Student: What surface does this nanobody cover?

Tutor: A mostly helical face of a phospholipase A2 domain-containing protein from Bacillales. All structures and binding effects here are computed, and only experiments could confirm them.

Student: Here are the sequences, each numbered sequentially, without an antibody numbering scheme.

Target: MGNYGKYCGKGNKGGTAIDDLDRACKAHDACFLGMFNVSEKNKKCNIAFVSKLLPIVQKTSITSYKGIYARGALKIFSKNT

Starting nanobody: EVQLQASGGGLVQPGGSLRLSCAASGITISKYIMSWYRQAPGKQREVVATIFISGRTIYQDSVEGRFTISRDMAKNTVYLQMNSLKPEDTAVYFCNALNTLSPKGNYWGQGTQVTVSS

The predicted pose of the binder on its target:
């Protein structure tokens, strides 16, 4: 998947997240900063992220870049819950 | 036409239990991501529990271990078993059916009120 906003995808641009999807990505990134590299910590971070993605997917068009990105992220990260 | 009929809400004391039902018509629930959302007064609607097409489930942290989402394919119905209810669970609960591959694959039921009060 490509990038979206400041915090979604590879690289972190810093600054204020541009919207709810970007804030969800920022929170997901931050969840990993606890230095816990165990599979259960990754599962908990992904569950929290997917929970934020669900309402975003519902509010966005399947033809918009935001909607496409959110749906792709949901598909990828729902598998690691 | 698609209908999601939510029922089972009511008034219950803290520590009590309720089971919500969401009977679907016009869709086959096995082809949808099914979720329960809730909205407390003055708050944004939030997802509480989700069952994916695969049958995998996820829960909001605050309800994990107390709530269970399930589905009955023969009755085309999704359930939310709510145990050990707390006042902060007070909200209108909504069921949702989502197919991310369709522009029109997002359906909401009418809400059912759950009130947890001593």
């Amino acid at each position: 998947m490509g990038n979206y906003g400041k915090y979604c995808g590879k690289g972190n641009k810093g600054g204020t997240a541009i919207d709810d999807l970007d804030r969800a990505c920022k929170a997901h990134d931050a969840c990993f900063l606890g230095m816990f590299n165990v599979s259960e910590k990754n599962k908990k971070c992904n569950i929290a992220f997917v929970s934020k993605l669900l309402p975003i997917v519902q509010k966005t068009s399947i033809t918009s870049y935001k909607g496409i990105y959110a749906r792709g992220a949901l598909k990828i990260f729902s598998k690691n819950t | 036409e698609v209908q999601l009929q939510a029922s089972g809400g009511g008034l219950v004391q803290p520590g009590g239990s309720l089971r919500l039902s969401c009977a679907a018509s016009g869709i086959t629930i096995s082809k949808y991501i099914m979720s329960w959302y809730r909205q407390a007064p003055g708050k944004q609607r939030e997802v509480v529990a989700t069952i994916f097409i695969s049958g995998r489930t996820i829960y909001q942290d605050s309800v994990e271990g107390r709530f269970t989402i399930s589905r009955d394919m023969a009755k085309n119905t999704v359930y939310l078993q709510m145990n050990s209810l707390k006042p902060e669970d007070t909200a209108v609960y909504f069921c949702n059916a989502l197919n991310t591959l369709s522009p029109k694959g997002n359906y909401w039921g009418q809400g059912t009120q759950v009130t947890v009060s001593s």

What happens with nanobody Ile58 to Leu in CDR2, plus Ser102 to Leu in CDR3?

Tutor: Computed binding holds steady. Ile58 grazes the target's Ile47, Ser51 and Leu54, whereas leucine rests against Ser51. Position 102 makes no lasting contact either way. The starting sequence remains the working design.

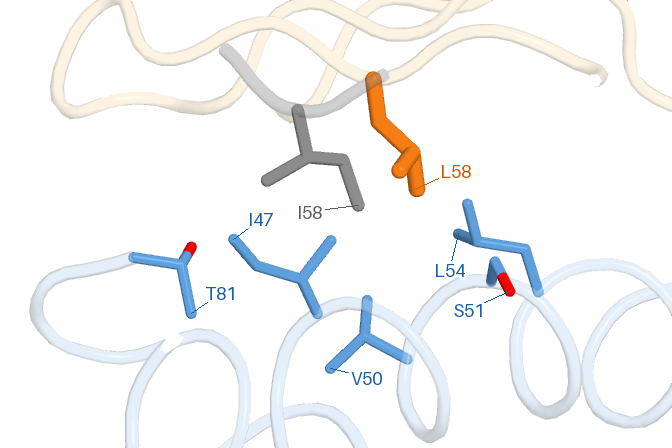
Ile58 to Leu near target Ile47, Ser51 and Leu54, with the old side chain gray, the new orange and target residues blue. In every panel, a dashed line is a polar contact in that particular model; the text goes by what most predictions agree on, which may be fewer bonds.

Student: And Asn106 to Phe, in CDR3?

Tutor: That is predicted to diminish binding. Asn106 lightly touches target Gln58. An aromatic ring may suit that polar neighbor poorly, but the variant has no reliable pose to inspect.

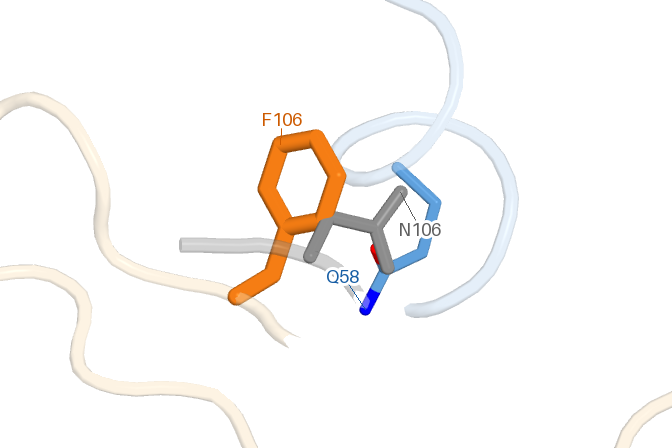
Asn106 to Phe beside target Gln58.

Student: What about Tyr59 to Pro, in CDR2?

Tutor: Predicted binding is essentially unchanged. Neither residue keeps contact with the target, so Tyr59 stays.

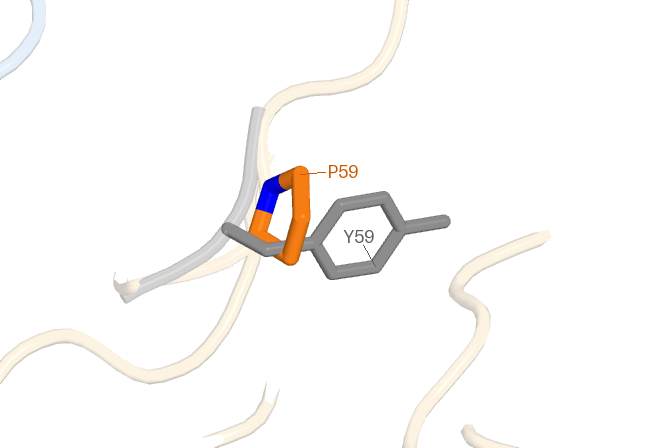
Tyr59 to Pro, with the old binder laid onto the new pose.

Student: What does Thr50 to Gly do in CDR2?

Tutor: Computed binding goes down. Thr50 lies against target Leu54, and glycine has no side chain to cover that hydrophobic residue. This is a likely cause, though the variant's placement is uncertain.

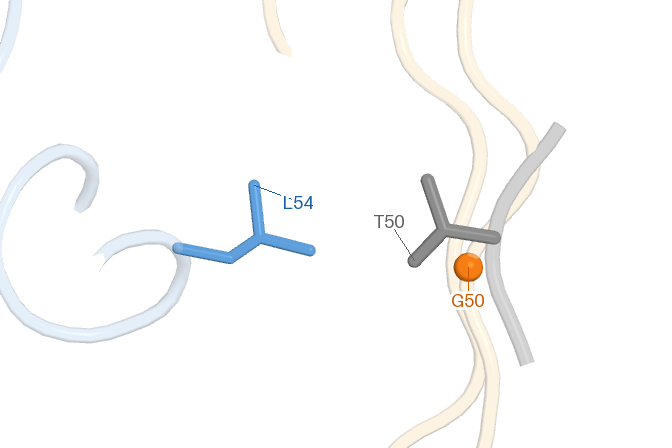
Thr50 to Gly beside target Leu54.

Student: And Pro103 to Ile, in CDR3?

Tutor: Computed binding stays level. Isoleucine settles against target Ile62, which proline only brushes, and nanobody Ile33 gains contact with target Leu74. The extra contact brings no evident benefit, so Pro103 stays.

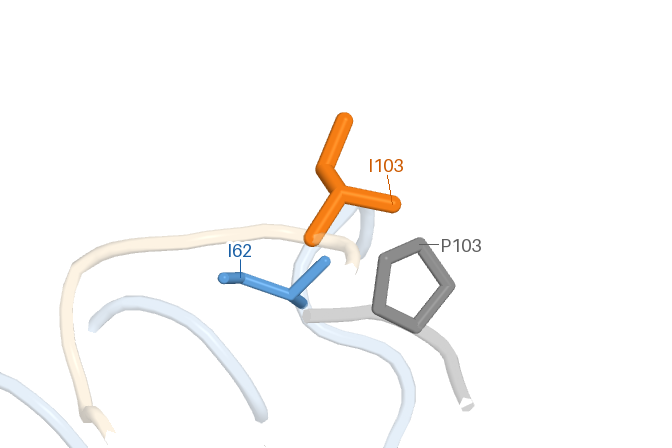
Pro103 to Ile beside target Ile62.

Student: How about Ser35 to Asn in CDR1, with Asn96 to Trp in CDR3?

Tutor: The pair is predicted to diminish binding. Originally, Ser35 grazes target Leu54 and Asn96 hydrogen-bonds to target Gln58. Larger residues might crowd these spots, but no dependable pose emerges, and neither change can be singled out.

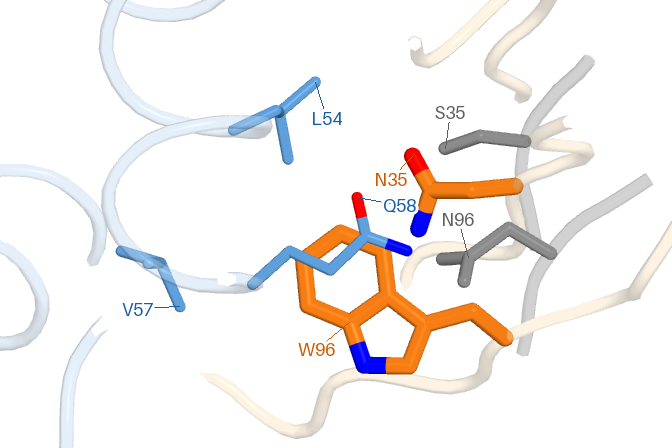
Asn96 to Trp and Ser35 to Asn near target Leu54, Val57 and Gln58.

Student: What comes of nanobody Ser54 to Lys, in CDR2?

Tutor: Computed binding goes up sharply. Serine has no stable contact, while lysine lies against the target's Asn80 and C-terminal Thr81, forming a backbone-to-backbone hydrogen bond with Thr81. Its long side chain plausibly helps secure the target's tail, and its positive charge may suit the chain's end. This becomes the working design.

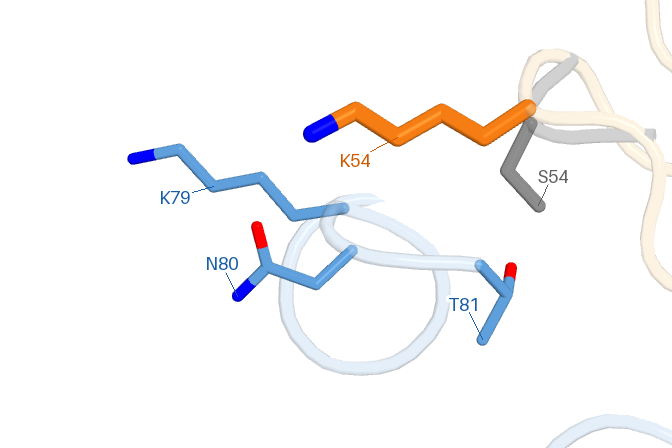
Ser54 to Lys near target Lys79, Asn80 and Thr81, with the old binder laid onto the new pose.

Student: And its neighbor, Ile53 to Thr?

Tutor: That is predicted to boost binding, and Thr53 joins the working design. Both residues merely skim target Thr81, so the contacts don't explain the gain.

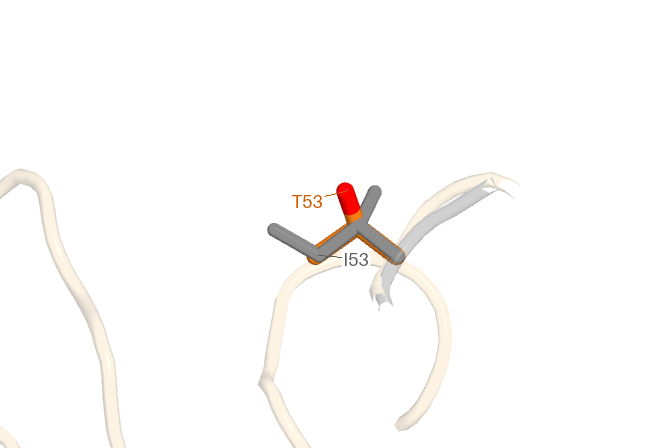
Ile53 to Thr on the nanobody.

Student: Suppose Phe52 to Leu, in CDR2, accompanies Pro103 to Ile?

Tutor: Computed binding goes down. Phe52 spans target Val50, Ser78 and Thr81, while leucine reaches only Thr81. Either residue at 103 touches target Ile62. Nanobody Arg56 gains a hydrogen bond to Thr81's backbone and Ile58 meets target Ile47, but Lys54 loses its hold on the tail. Since Pro103 to Ile was neutral on an earlier design, the lost ring is the likelier cause.

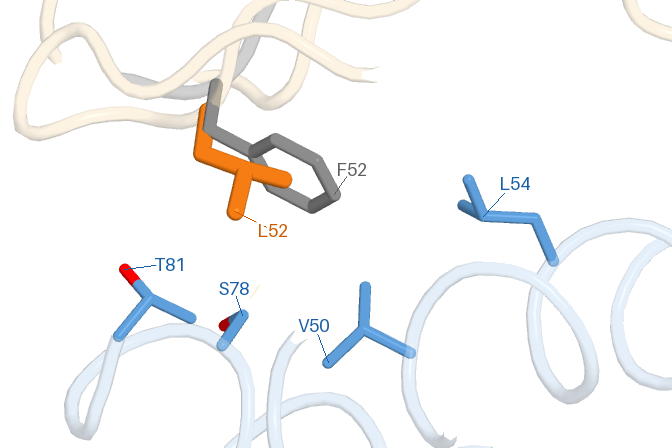
Phe52 to Leu among target Val50, Leu54, Ser78 and Thr81.

Student: What about Asn96 to Gly?

Tutor: Here computed binding goes down steeply, leaving no trustworthy pose. Glycine cannot supply asparagine's side-chain hydrogen bond to target Gln58. Together with the tryptophan variant, this suggests the position needs a compact polar group.

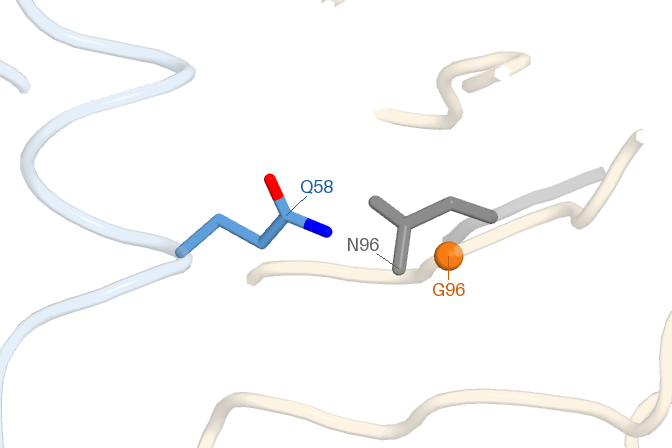
Asn96 to Gly beside target Gln58.

Student: And Thr100 to Tyr with Lys104 to Thr, both in CDR3?

Tutor: They are predicted to diminish binding greatly. Tyr100 keeps threonine's contacts with target Leu74 and Lys75 and adds Arg71, including a hydrogen bond involving backbone. Position 104 stays off the target. Nanobody Ile58 gains target Ile47, but Ile33 loses Leu74, and Lys54 loses Asn80 and its backbone bond to Thr81. The bulky ring may shift the nanobody, though the two changes aren't separated.

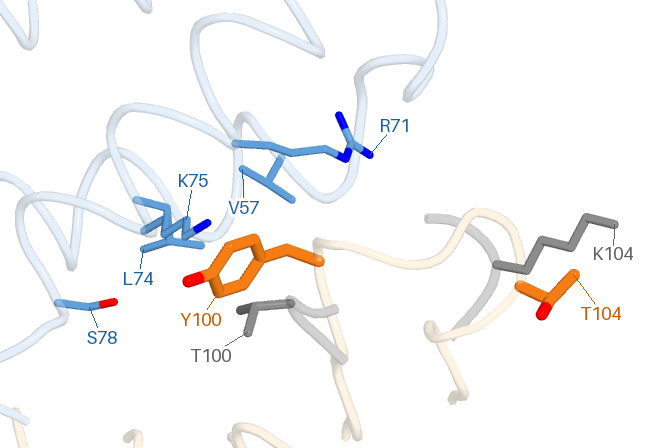
Thr100 to Tyr and Lys104 to Thr, with target Arg71, Leu74 and Lys75 drawn and the old binder laid onto the new pose.

Student: How do nanobody Arg56 to Ser and Ile58 to His fare in CDR2?

Tutor: Computed binding goes up, and both enter the working design. Ser56 keeps arginine's contacts with target Ile47 and Thr81 and adds hydrogen bonding to Thr81's backbone, through both its backbone and side chain. His58 retains the contact with target Ser51, hydrogen-bonds to it and reaches Ile47. Nanobody Ile33 gains target Leu54, while Phe52 loses Ser78. Better polar pairing probably helps, but the credit belongs to the pair.

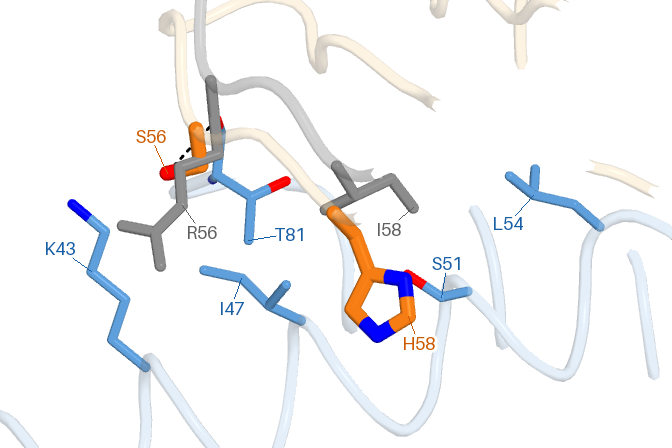
Arg56 to Ser and Ile58 to His near target Ile47, Ser51 and Thr81.

Student: What if Phe52 changes to Tyr?

Tutor: Computed binding barely moves. The ring still sits against target Val50 and Thr81, and the hydroxyl adds hydrogen bonds to target Ser51, including its backbone. These may only repay the cost of shedding water. Phe52 stays.

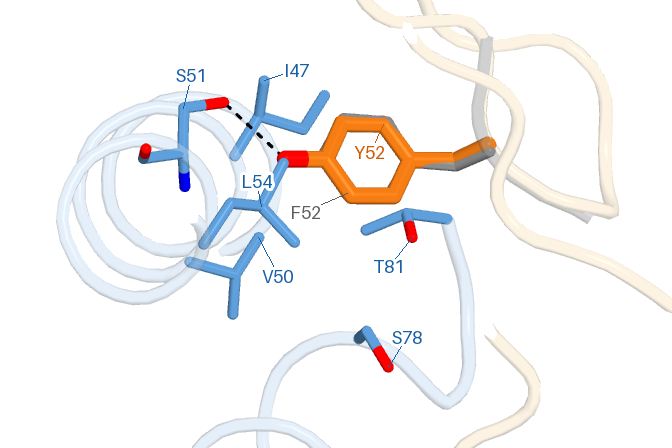
Phe52 to Tyr near target Val50, Ser51 and Thr81.

Student: And Lys31 to Ser, in CDR1?

Tutor: No real difference is predicted. Neither residue steadily engages the target.

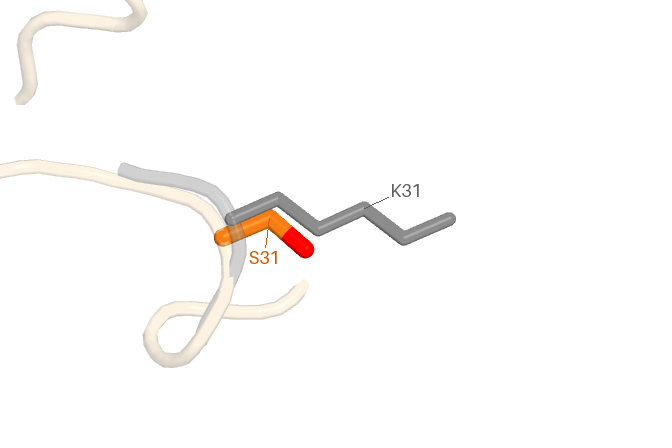
Lys31 to Ser on the nanobody.

Student: What about Phe52 to Tyr together with Thr100 to Val?

Tutor: Predicted binding is about the same, so neither is kept. Tyr52 again bonds to target Ser51, and valine touches target Leu74 and Lys75 as threonine does. Their similar shapes suggest that size matters more at 100 than the hydroxyl.

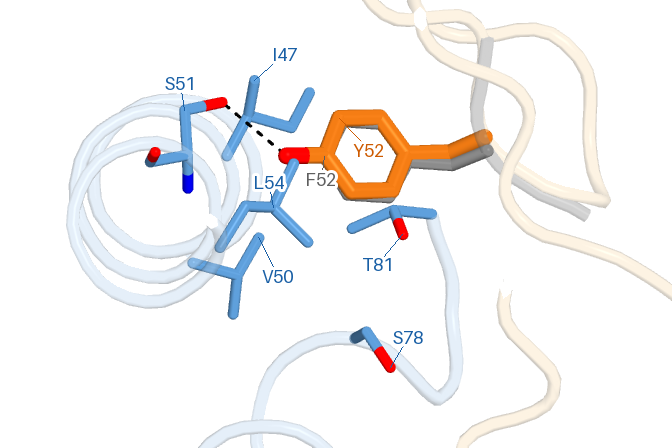
Phe52 to Tyr among target Val50, Ser51, Leu54 and Thr81.

Student: How does Asn106 to Met turn out?

Tutor: It is predicted to diminish binding. In the working design, Asn106 hydrogen-bonds to target Gln58. Methionine lies against Val57 and Gln58 without that bond, and nanobody Asn96 loses its bond to Gln58 too, although Leu98 gains target Leu74. As with phenylalanine, a nonpolar side chain seems a poor substitute for the amide.

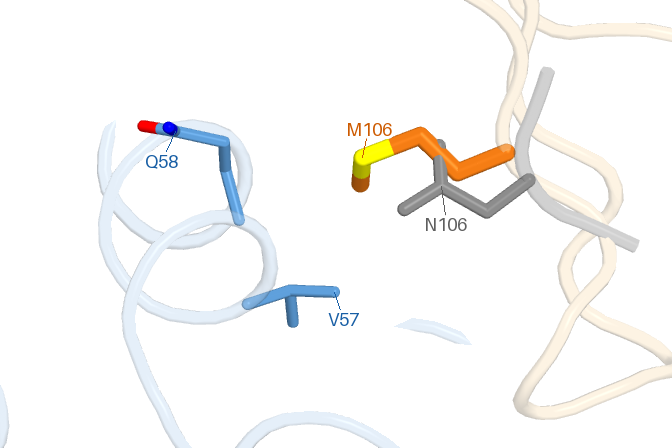
Asn106 to Met beside target Val57 and Gln58.

Student: And Leu101 to Tyr, in CDR3?

Tutor: Computed binding is little changed. Both rest against target Lys75, so the ring apparently adds nothing, and Leu101 stays.

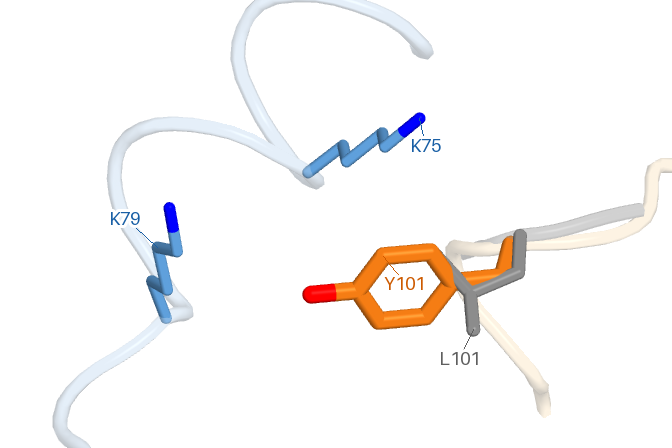
Leu101 to Tyr near target Lys75 and Lys79.

Student: What does Lys104 to Asp do?

Tutor: It leaves computed binding about where it was. Despite the reversed charge, neither residue holds a target contact, and Lys104 stays.

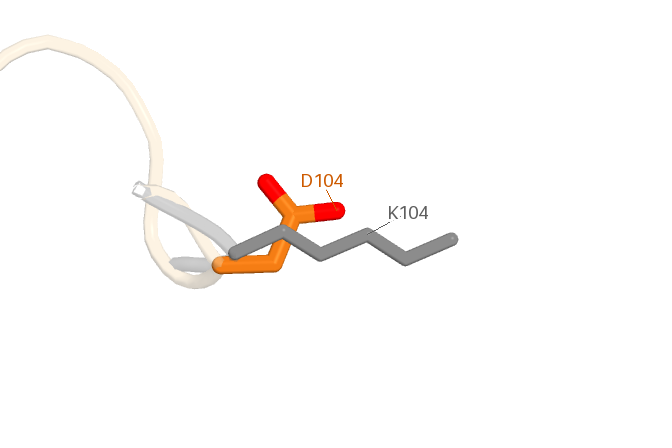
Lys104 to Asp on the nanobody.

Student: Which design comes out best overall?

Tutor: The one carrying Ile53 to Thr, Ser54 to Lys, Arg56 to Ser and Ile58 to His, all in CDR2. Its predicted binding is far above the start's, with moderate confidence in the modelled interface.

Final nanobody: EVQLQASGGGLVQPGGSLRLSCAASGITISKYIMSWYRQAPGKQREVVATIFTKGSTHYQDSVEGRFTISRDMAKNTVYLQMNSLKPEDTAVYFCNALNTLSPKGNYWGQGTQVTVSS

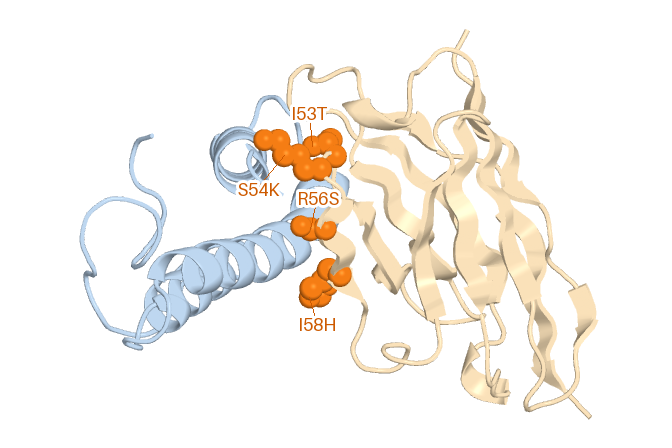
The whole final complex, target pale blue and nanobody pale orange, with changed side chains as orange spheres.

Student: So what does this target want from a binder?

Tutor: The predictions favor holding the target's tail, Asn80 and Thr81, with nanobody Lys54. They also favor small, polar Ser56 paired with His58, which bond to target Thr81 and Ser51 respectively, and threonine over isoleucine at 53.

Target Gln58 appears to need amide partners, nanobody Asn96 and Asn106, with framework Tyr37 and Trp108 alongside. The hydrophobic patch favors an aromatic ring at nanobody 52 against target Val50, Thr50 and Ile33 against target Leu54, and a compact threonine or valine at 100 against target Leu74 and Lys75.

The predictions argue against glycine at nanobody 50 or 96, large nonpolar residues at 106, and, less certainly, leucine at 52 or bulky rings at 96 and 100. The changes tried at 31, 59 and 102, away from the target, offer no computed gain.